# Fitting a Nanobody to the Loops of a C1q Domain

How does a binder grip a surface made mostly of loops? This site, on a C1q domain-containing protein from the fish Oryzias, mixes exposed backbone with prolines, aromatic rings and charged side chains. A nanobody must cover the nonpolar patches while compensating any polar groups it strips of water. Every structure and binding outcome here is a computational prediction, not a measurement.

Target sequence: MEKIVLVLMLGCCFCVAENNDKGCQNSGSSSSGDICCFITIAQTVGALGEKVANMADEITLLETRLQNTDREVLELRSLIGGTPQVAFSAALRDSGSGNIGPFTTSTPLKYKRIFSNYGDCYNPSTGIFTATVNGMYFFRFSMLNNVDPIPKSGVSLKKNDQRLTSVWDTSGTDSHDIGSNAAVIPLKVGDNVYVELQENMLVFDDYMNYNSFSGFLLFPL

Starting nanobody: DVQLVESGGGLVQAGGSLRLSCAASGFTFSDYGMYWGRQAPGKGREWVSDIDNEDDDTYYASSVKGRFTISRDNAKNTLYLQMNNLKPEDTALYYCVKAPDSSDGRLKSVWGQGTQVTVSS

The predicted pose of the binder on its target:
Amino acid sequence: MEKIVLVLMLGCCFCVAENNDKGCQNSGSSSSGDICCFITIAQTVGALGEKVANMADEITLLETRLQNTDREVLELRSLIGGTPQVAFSAALRDSGSGNIGPFTTSTPLKYKRIFSNYGDCYNPSTGIFTATVNGMYFFRFSMLNNVDPIPKSGVSLKKNDQRLTSVWDTSGTDSHDIGSNAAVIPLKVGDNVYVELQENMLVFDDYMNYNSFSGFLLFPL
Amino acid sequence: DVQLVESGGGLVQAGGSLRLSCAASGFTFSDYGMYWGRQAPGKGREWVSDIDNEDDDTYYASSVKGRFTISRDNAKNTLYLQMNNLKPEDTALYYCVKAPDSSDGRLKSVWGQGTQVTVSS
């Protein structure tokens, strides 16, 4: 603002130099110097007006983009803060060492050592995960077979009464082997997920937590 | 050194009872699951009954369920098997077994020398 006014005044001083012909080319009278200065000022003012109009358009565009960005940030923050958080991880033994089973009927394993149980959907007293949110869930489990007295281990991940996937080891080897399996499944509120030990079979565990059951909500549906 | 010494075996008539004992030493008894195994003449080893260390949960083979009772006394470091209504097919060498752990990296159960049970018809 101040620099622009100064440039215009200097331009007028060259054109409006009164009673002195040294500032203007082809100036026969003072009226020609006045017209030259006025045209220069008018052109400069017009150019500034155009720049200001363009800057106003850019500001308007940027304000619209900022408002849209602010809306998107608020939606993302609401999704993160409002998204149910369900996750658990547990191991079979809280203490000691030995086999679990056998049972005369297929029986849910109780994973008693809790590493995490966010949302409290896993019950260590029953070994059952119960969904509190409709959604897509991930589950993983691992099994260490027993060797003594009978090398016979088998577990299955179940949704309610439906078997989904299994880990099985009946090869009769002299050493313990570990296996794992996983499923990604939709659940409704009240659906149960658990790991079931096959009837007349055993699994082995100790403080190393070889047998585990874990899961989490991927996204609500 | 882990030592498991079984006692209480013997000759009994069908329908009779015996109580087996296993004295354990060389480890912290209360930290381990314990079980009874048996081996009948000409057969492989068979699992009989388990007792857990944490909750004293008990488990039985179908052939002995309702007739045998496993128990433990952690203060005396002793495992028991009460055998009732014995049948000739229960004739076997009965073993006390300590569950393994990962501390030595072997994961092998320890078996006692066994006590003979003979059931006559």

Residues are numbered sequentially along each chain, without an antibody numbering scheme. Each candidate is compared with the reference, the best design so far, which is initially the starting nanobody.

## 1. Asn53Asp

Problem: Does Asn53Asp, in CDR2, reduce the nanobody's predicted hold on the target?

Solution: Yes, the predicted hold is reduced. Binder Asn53 hydrogen-bonds to target Arg93, so aspartate might seem a natural salt-bridge partner, yet the candidate cannot be placed reliably. Perhaps removing water from a charge here costs more than the arginine repays. Asn53 stays.

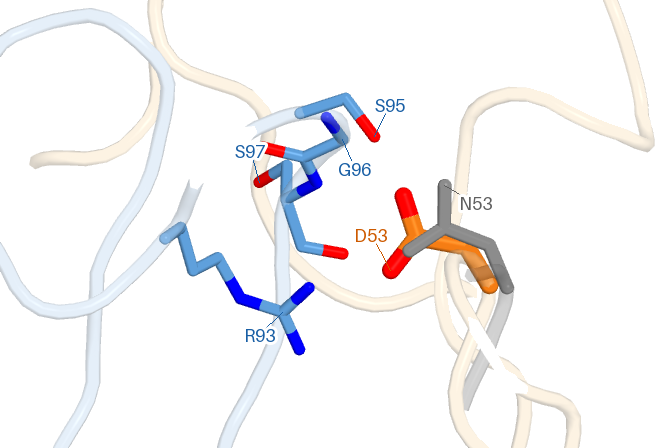
Asn53Asp on the reference pose, with the old side chain gray, the new one orange, and target Arg93, Ser95, Gly96 and Ser97 blue. Dashes in these pictures mark polar contacts in a single prediction; the discussion ignores those that don't recur across predictions.

## 2. Pro100Glu

Problem: How does Pro100Glu, in CDR3, compare with the reference in predicted affinity?

Solution: It falls short and is dropped. Binder Pro100 rests against target Phe204 and makes a backbone hydrogen bond to target Ser97. Glutamate yields no convincing complex, plausibly because it trades a rigid, nonpolar ring for a flexible charge beside an aromatic face.

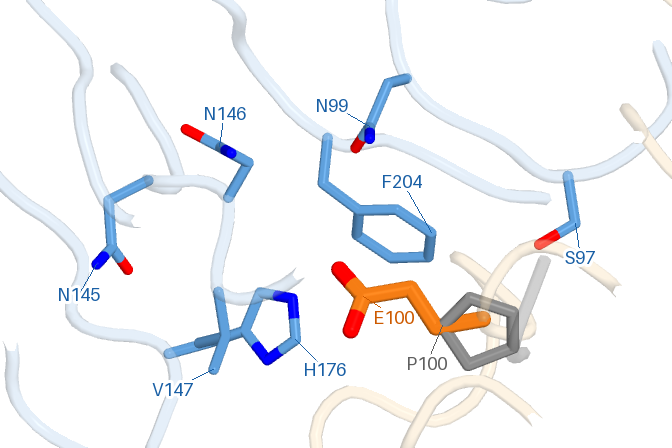
Pro100Glu on the reference pose, near target Ser97, His176 and Phe204.

## 3. Asp101Ser

Problem: Does Asp101Ser, in CDR3, compromise modelled recognition of the target?

Solution: Yes, modelled recognition is compromised, so Asp101 stays. This binder aspartate lies against target Asp206 and Tyr207. Removing one of two neighbouring acids sounds helpful, but with serine the binding arrangement becomes uncertain. Aspartate may supply packing or loop support that the smaller residue cannot.

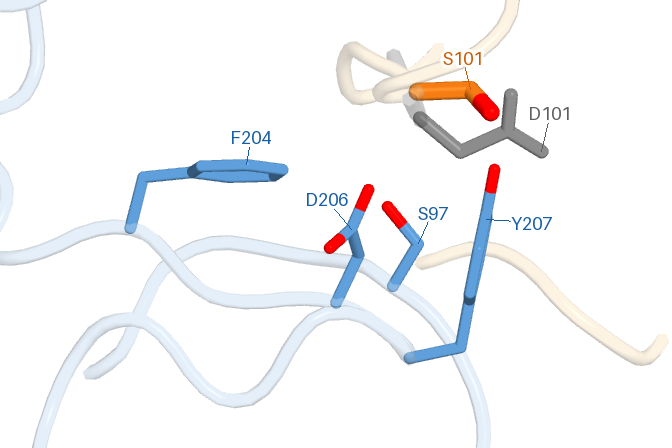
Asp101Ser with target Ser97, Phe204, Asp206 and Tyr207.

## 4. Ser103Ile

Problem: Does Ser103Ile, in CDR3, enhance predicted binding?

Solution: No, it greatly reduces predicted binding and is discarded. Binder Ser103 has a backbone hydrogen bond with target Tyr207. Isoleucine could in principle cover that tyrosine's ring, but no dependable pose emerges. Its branched bulk may distort the turn that sets up the bond.

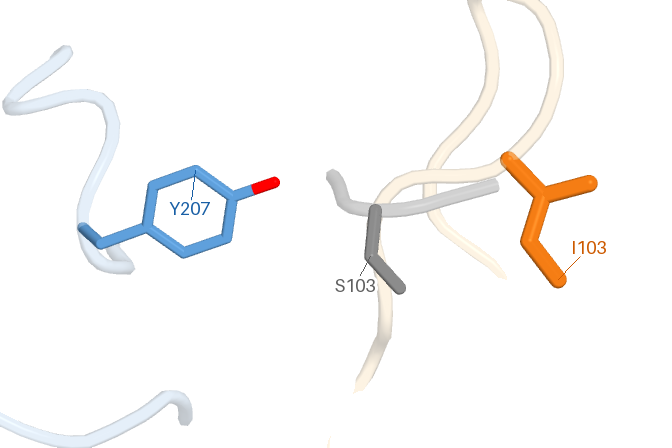
Ser103Ile on the reference pose, beside target Tyr207.

## 5. Tyr59Leu

Problem: True or false: Tyr59Leu, in CDR2, is predicted to weaken binding.

Solution: True, predicted binding weakens, and Tyr59 is retained. The binder's tyrosine lies across target Gly101, Pro102 and Phe103, whereas leucine's contacts cannot be established. A broad, flat ring probably suits this stretch of backbone and rings better than a branched aliphatic group.

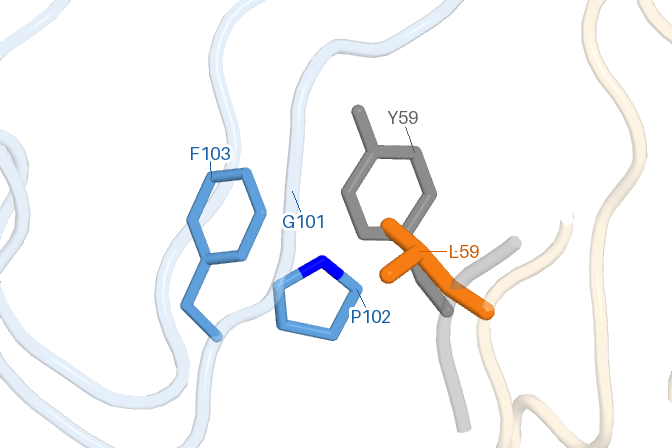
Tyr59Leu with target Gly101, Pro102 and Phe103.

## 6. Leu107Ile

Problem: With Leu107Ile in CDR3, would the nanobody be expected to hold on more firmly?

Solution: No, the expected hold is far looser, so Leu107 remains. This binder leucine nestles against target His176 and Phe204, with a backbone hydrogen bond to the histidine. Isoleucine leaves the complex unresolved. It has the same atoms but branches closer to the backbone, which suggests that shape matters here.

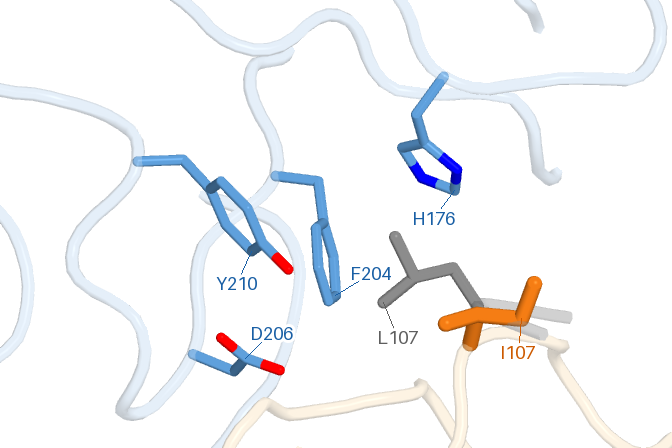
Leu107Ile on the reference pose, among target His176, Phe204, Asp206 and Tyr210.

## 7. Ala99Asn

Problem: Does Ala99Asn, in CDR3, loosen the computed hold on the target?

Solution: Yes, the computed hold is reduced, and the mutation is set aside. Binder Ala99 only grazes target Ser97 and Gly98, but light contact need not mean spare room. Asparagine gives no trustworthy placement, possibly because its larger amide crowds the base of the loop.

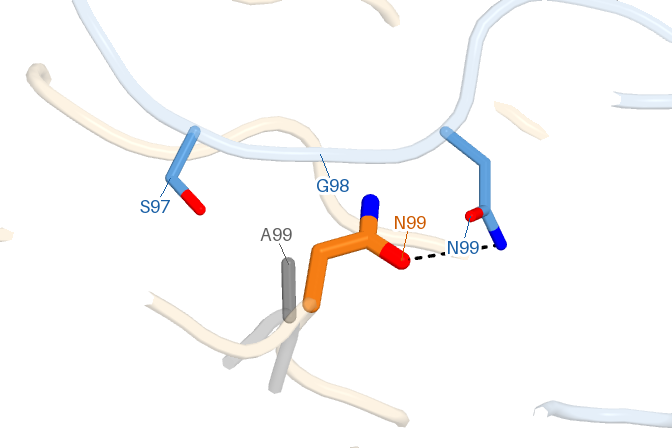
Ala99Asn with target Ser97, Gly98 and Asn99.

## 8. Asp55Glu

Problem: How does the predicted affinity of Asp55Glu, in CDR2, compare with that of the reference?

Solution: It matches closely, so the reference is unchanged. Binder Asp55 forms a salt bridge with target Lys112, while the longer glutamate finds no lasting partner. The bridge therefore seems to contribute little, as is common for charge pairs exposed to water.

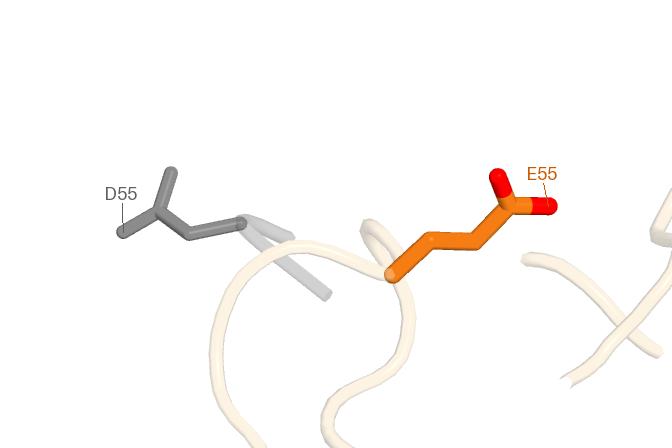
Asp55Glu with the earlier binder laid onto the new pose and no target residue close enough to draw.

## 9. Tyr35Glu

Problem: Does Tyr35Glu, in CDR1, compromise predicted recognition?

Solution: Yes, predicted recognition suffers severely, and Tyr35 is kept. The binder's aromatic ring sits against target Pro149, a common and favourable pairing. Glutamate produces no credible pose. It likely removes that nonpolar contact while putting a charge where water has limited access.

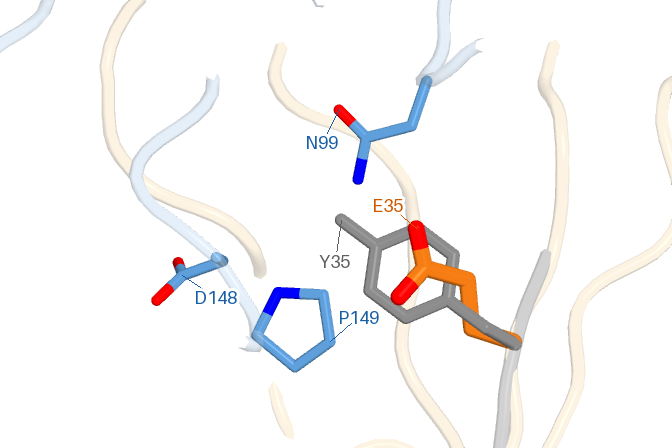
Tyr35Glu on the reference pose, near target Asn99, Asp148 and Pro149.

## 10. Ser102Gly

Problem: Does Ser102Gly, in CDR3, enhance modelled binding?

Solution: No, it reduces modelled binding and is not carried forward. Binder Ser102 hydrogen-bonds to target Asp206 and Tyr210, adds a backbone bond with Asp206, and touches target Tyr207. With glycine, the nanobody's position is in doubt. Both the missing hydroxyl and a floppier loop could contribute.

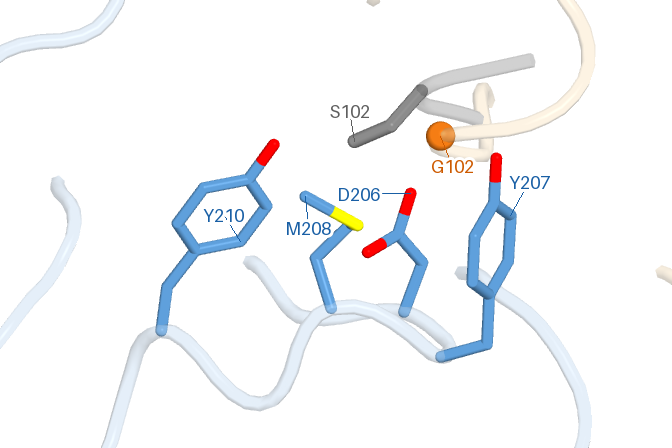
Ser102Gly on the reference pose, with target Asp206, Tyr207, Met208 and Tyr210.

## 11. Leu107Trp

Problem: True or false: Leu107Trp makes the nanobody a weaker binder in the prediction.

Solution: True, it is predicted to be weaker, and leucine again stays. Tryptophan offers more surface to target His176 and Phe204, but no reliable arrangement replaces leucine's contacts with them. Taken with the isoleucine candidate, this suggests that nonpolar character is insufficient without a matching shape.

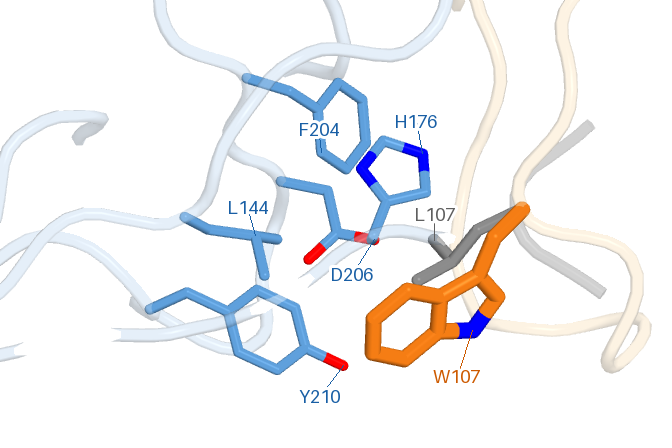
Leu107Trp among target Leu144, His176, Phe204, Asp206 and Tyr210.

## 12. Asn53Leu

Problem: With Asn53Leu, would the nanobody be expected to grip the target more firmly?

Solution: Yes, the expected grip is far firmer, and this candidate becomes the reference. Binder position 53 gives up its hydrogen bond to target Arg93 and instead presses against target Gly96. The salt bridge from binder Asp55 to target Lys112 also disappears, consistent with its seeming dispensable earlier.

Glycine leaves its backbone open to close approach, and leucine can cover it without the cost of dehydrating a polar side chain. That interpretation fits the predicted order at this position: leucine, then asparagine, then charged aspartate.

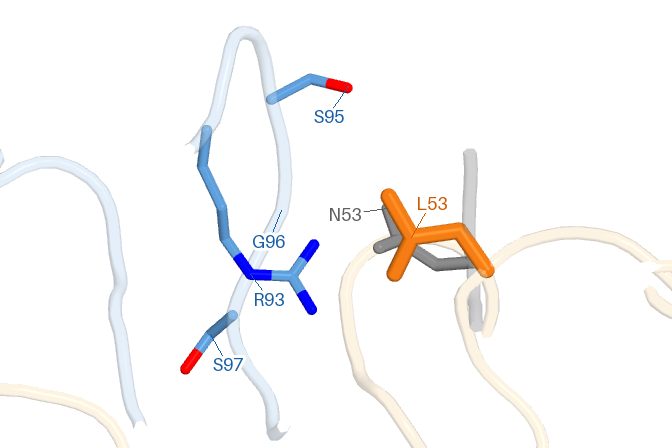
Asn53Leu with target Arg93, Ser95, Gly96 and Ser97.

## 13. Asp52Thr

Problem: Does Asp52Thr, added in CDR2 beside Leu53, reduce the predicted hold?

Solution: Yes, the predicted hold is reduced, so Asp52 stays. The binder's aspartate forms a salt bridge with target Arg93, whereas threonine makes no persistent contact. Binder Glu54 picks up a bridge to Arg93, and binder Ser109 gains a backbone hydrogen bond with target Asp148, but these apparently do not compensate. The placement of the acid seems to matter.

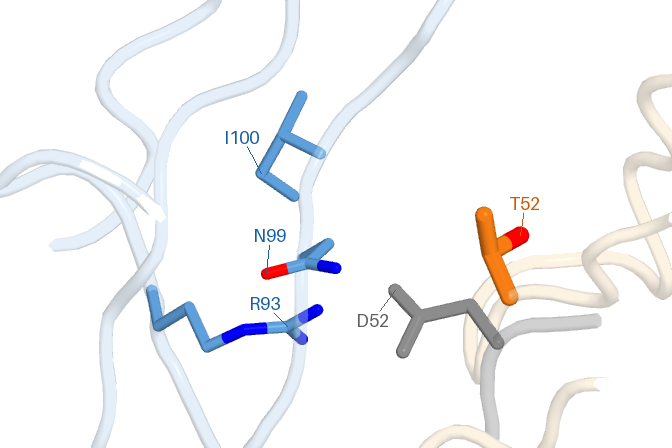
Asp52Thr with target Arg93, Asn99 and Ile100.

## 14. Asp101Lys

Problem: How does Asp101Lys compare in computed affinity with the Leu53 reference?

Solution: It falls far short and is dropped. In this reference, binder Asp101 lies against target Asp206, so a positive charge looks attractive, yet lysine gives no well-defined complex. The contacts do not explain this. Since serine also loses ground, aspartate may help maintain the shape of CDR3.

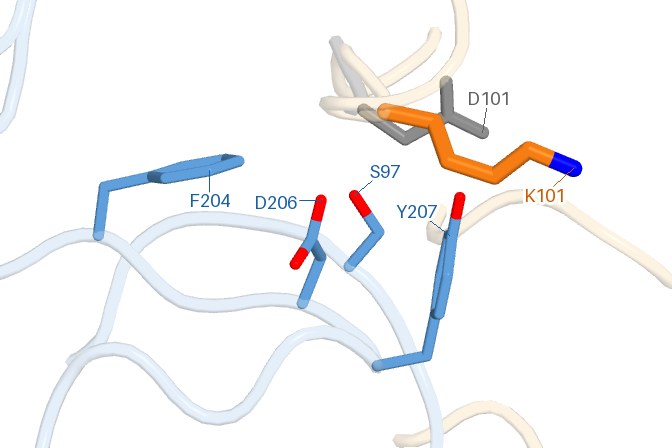
Asp101Lys with target Ser97, Phe204, Asp206 and Tyr207.

## 15. Asp50Ser

Problem: Does Asp50Ser, in CDR2, compromise predicted recognition?

Solution: No, predicted recognition improves, and the mutation joins Leu53 in the reference. Binder Asp50 only brushes target Asn99 and Gly101, and serine has no consistent target contact, so no new bond from it explains the gain. A small neutral residue may spare the interface the cost of enclosing a poorly paired charge.

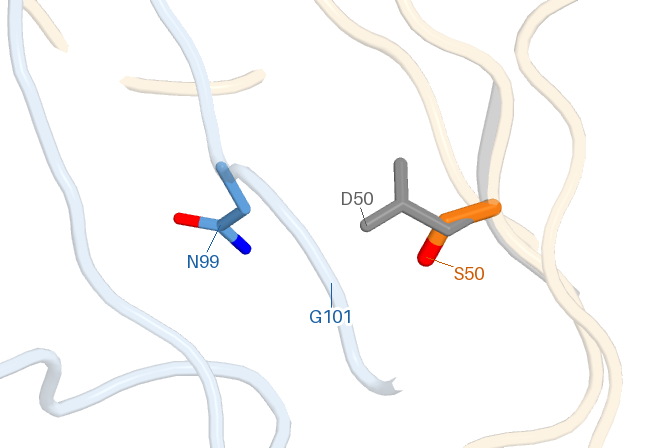
Asp50Ser with target Asn99 and Gly101.

## What the predictions favour

The best design overall carries Asn53Leu and Asp50Ser. Its predicted binding is far better than that of the starting nanobody, although the modelled interface is only moderately confident.

Final nanobody: DVQLVESGGGLVQAGGSLRLSCAASGFTFSDYGMYWGRQAPGKGREWVSSIDLEDDDTYYASSVKGRFTISRDNAKNTLYLQMNNLKPEDTALYYCVKAPDSSDGRLKSVWGQGTQVTVSS

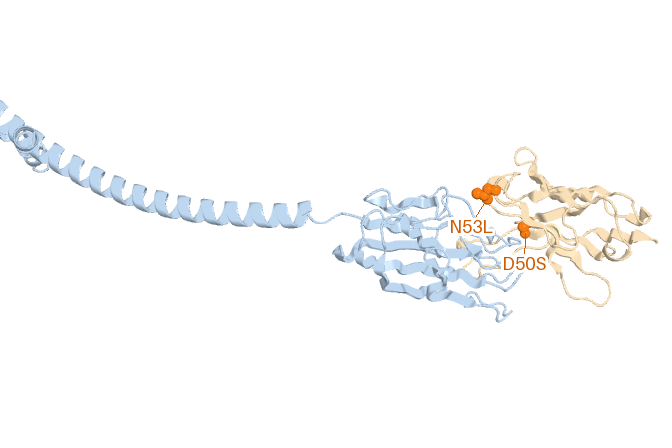
The whole final complex, with the target pale blue, the binder pale orange, and binder Ser50 and Leu53 side chains as orange spheres.

The predictions favour a binder that pairs backbone with backbone and lays rings over prolines. Binder Asp31 and Gly33 hydrogen-bond to the main chain of target Ser97, while binder Tyr35, Tyr59 and framework Trp47 cover target Pro149 and Pro102. Of these, only the two tyrosines are tested, and each is preferred to its replacement. In CDR2, the favoured combination is an acid at 52 for target Arg93, a nonpolar leucine at 53 for target Gly96, and a small neutral residue at 50. The salt bridge from binder position 55 appears optional.

In CDR3, the predictions favour the original residues: a small Ala99, Pro100 and Leu107 against target Phe204, an aspartate at 101, and serines at 102 and 103 bonding to the target loop around Asp206 and Tyr207. They argue against putting an acid at binder position 35, 53 or 100, adding bulk at 99 or 103, reshaping Leu107, or reversing a charge merely because a like charge lies nearby.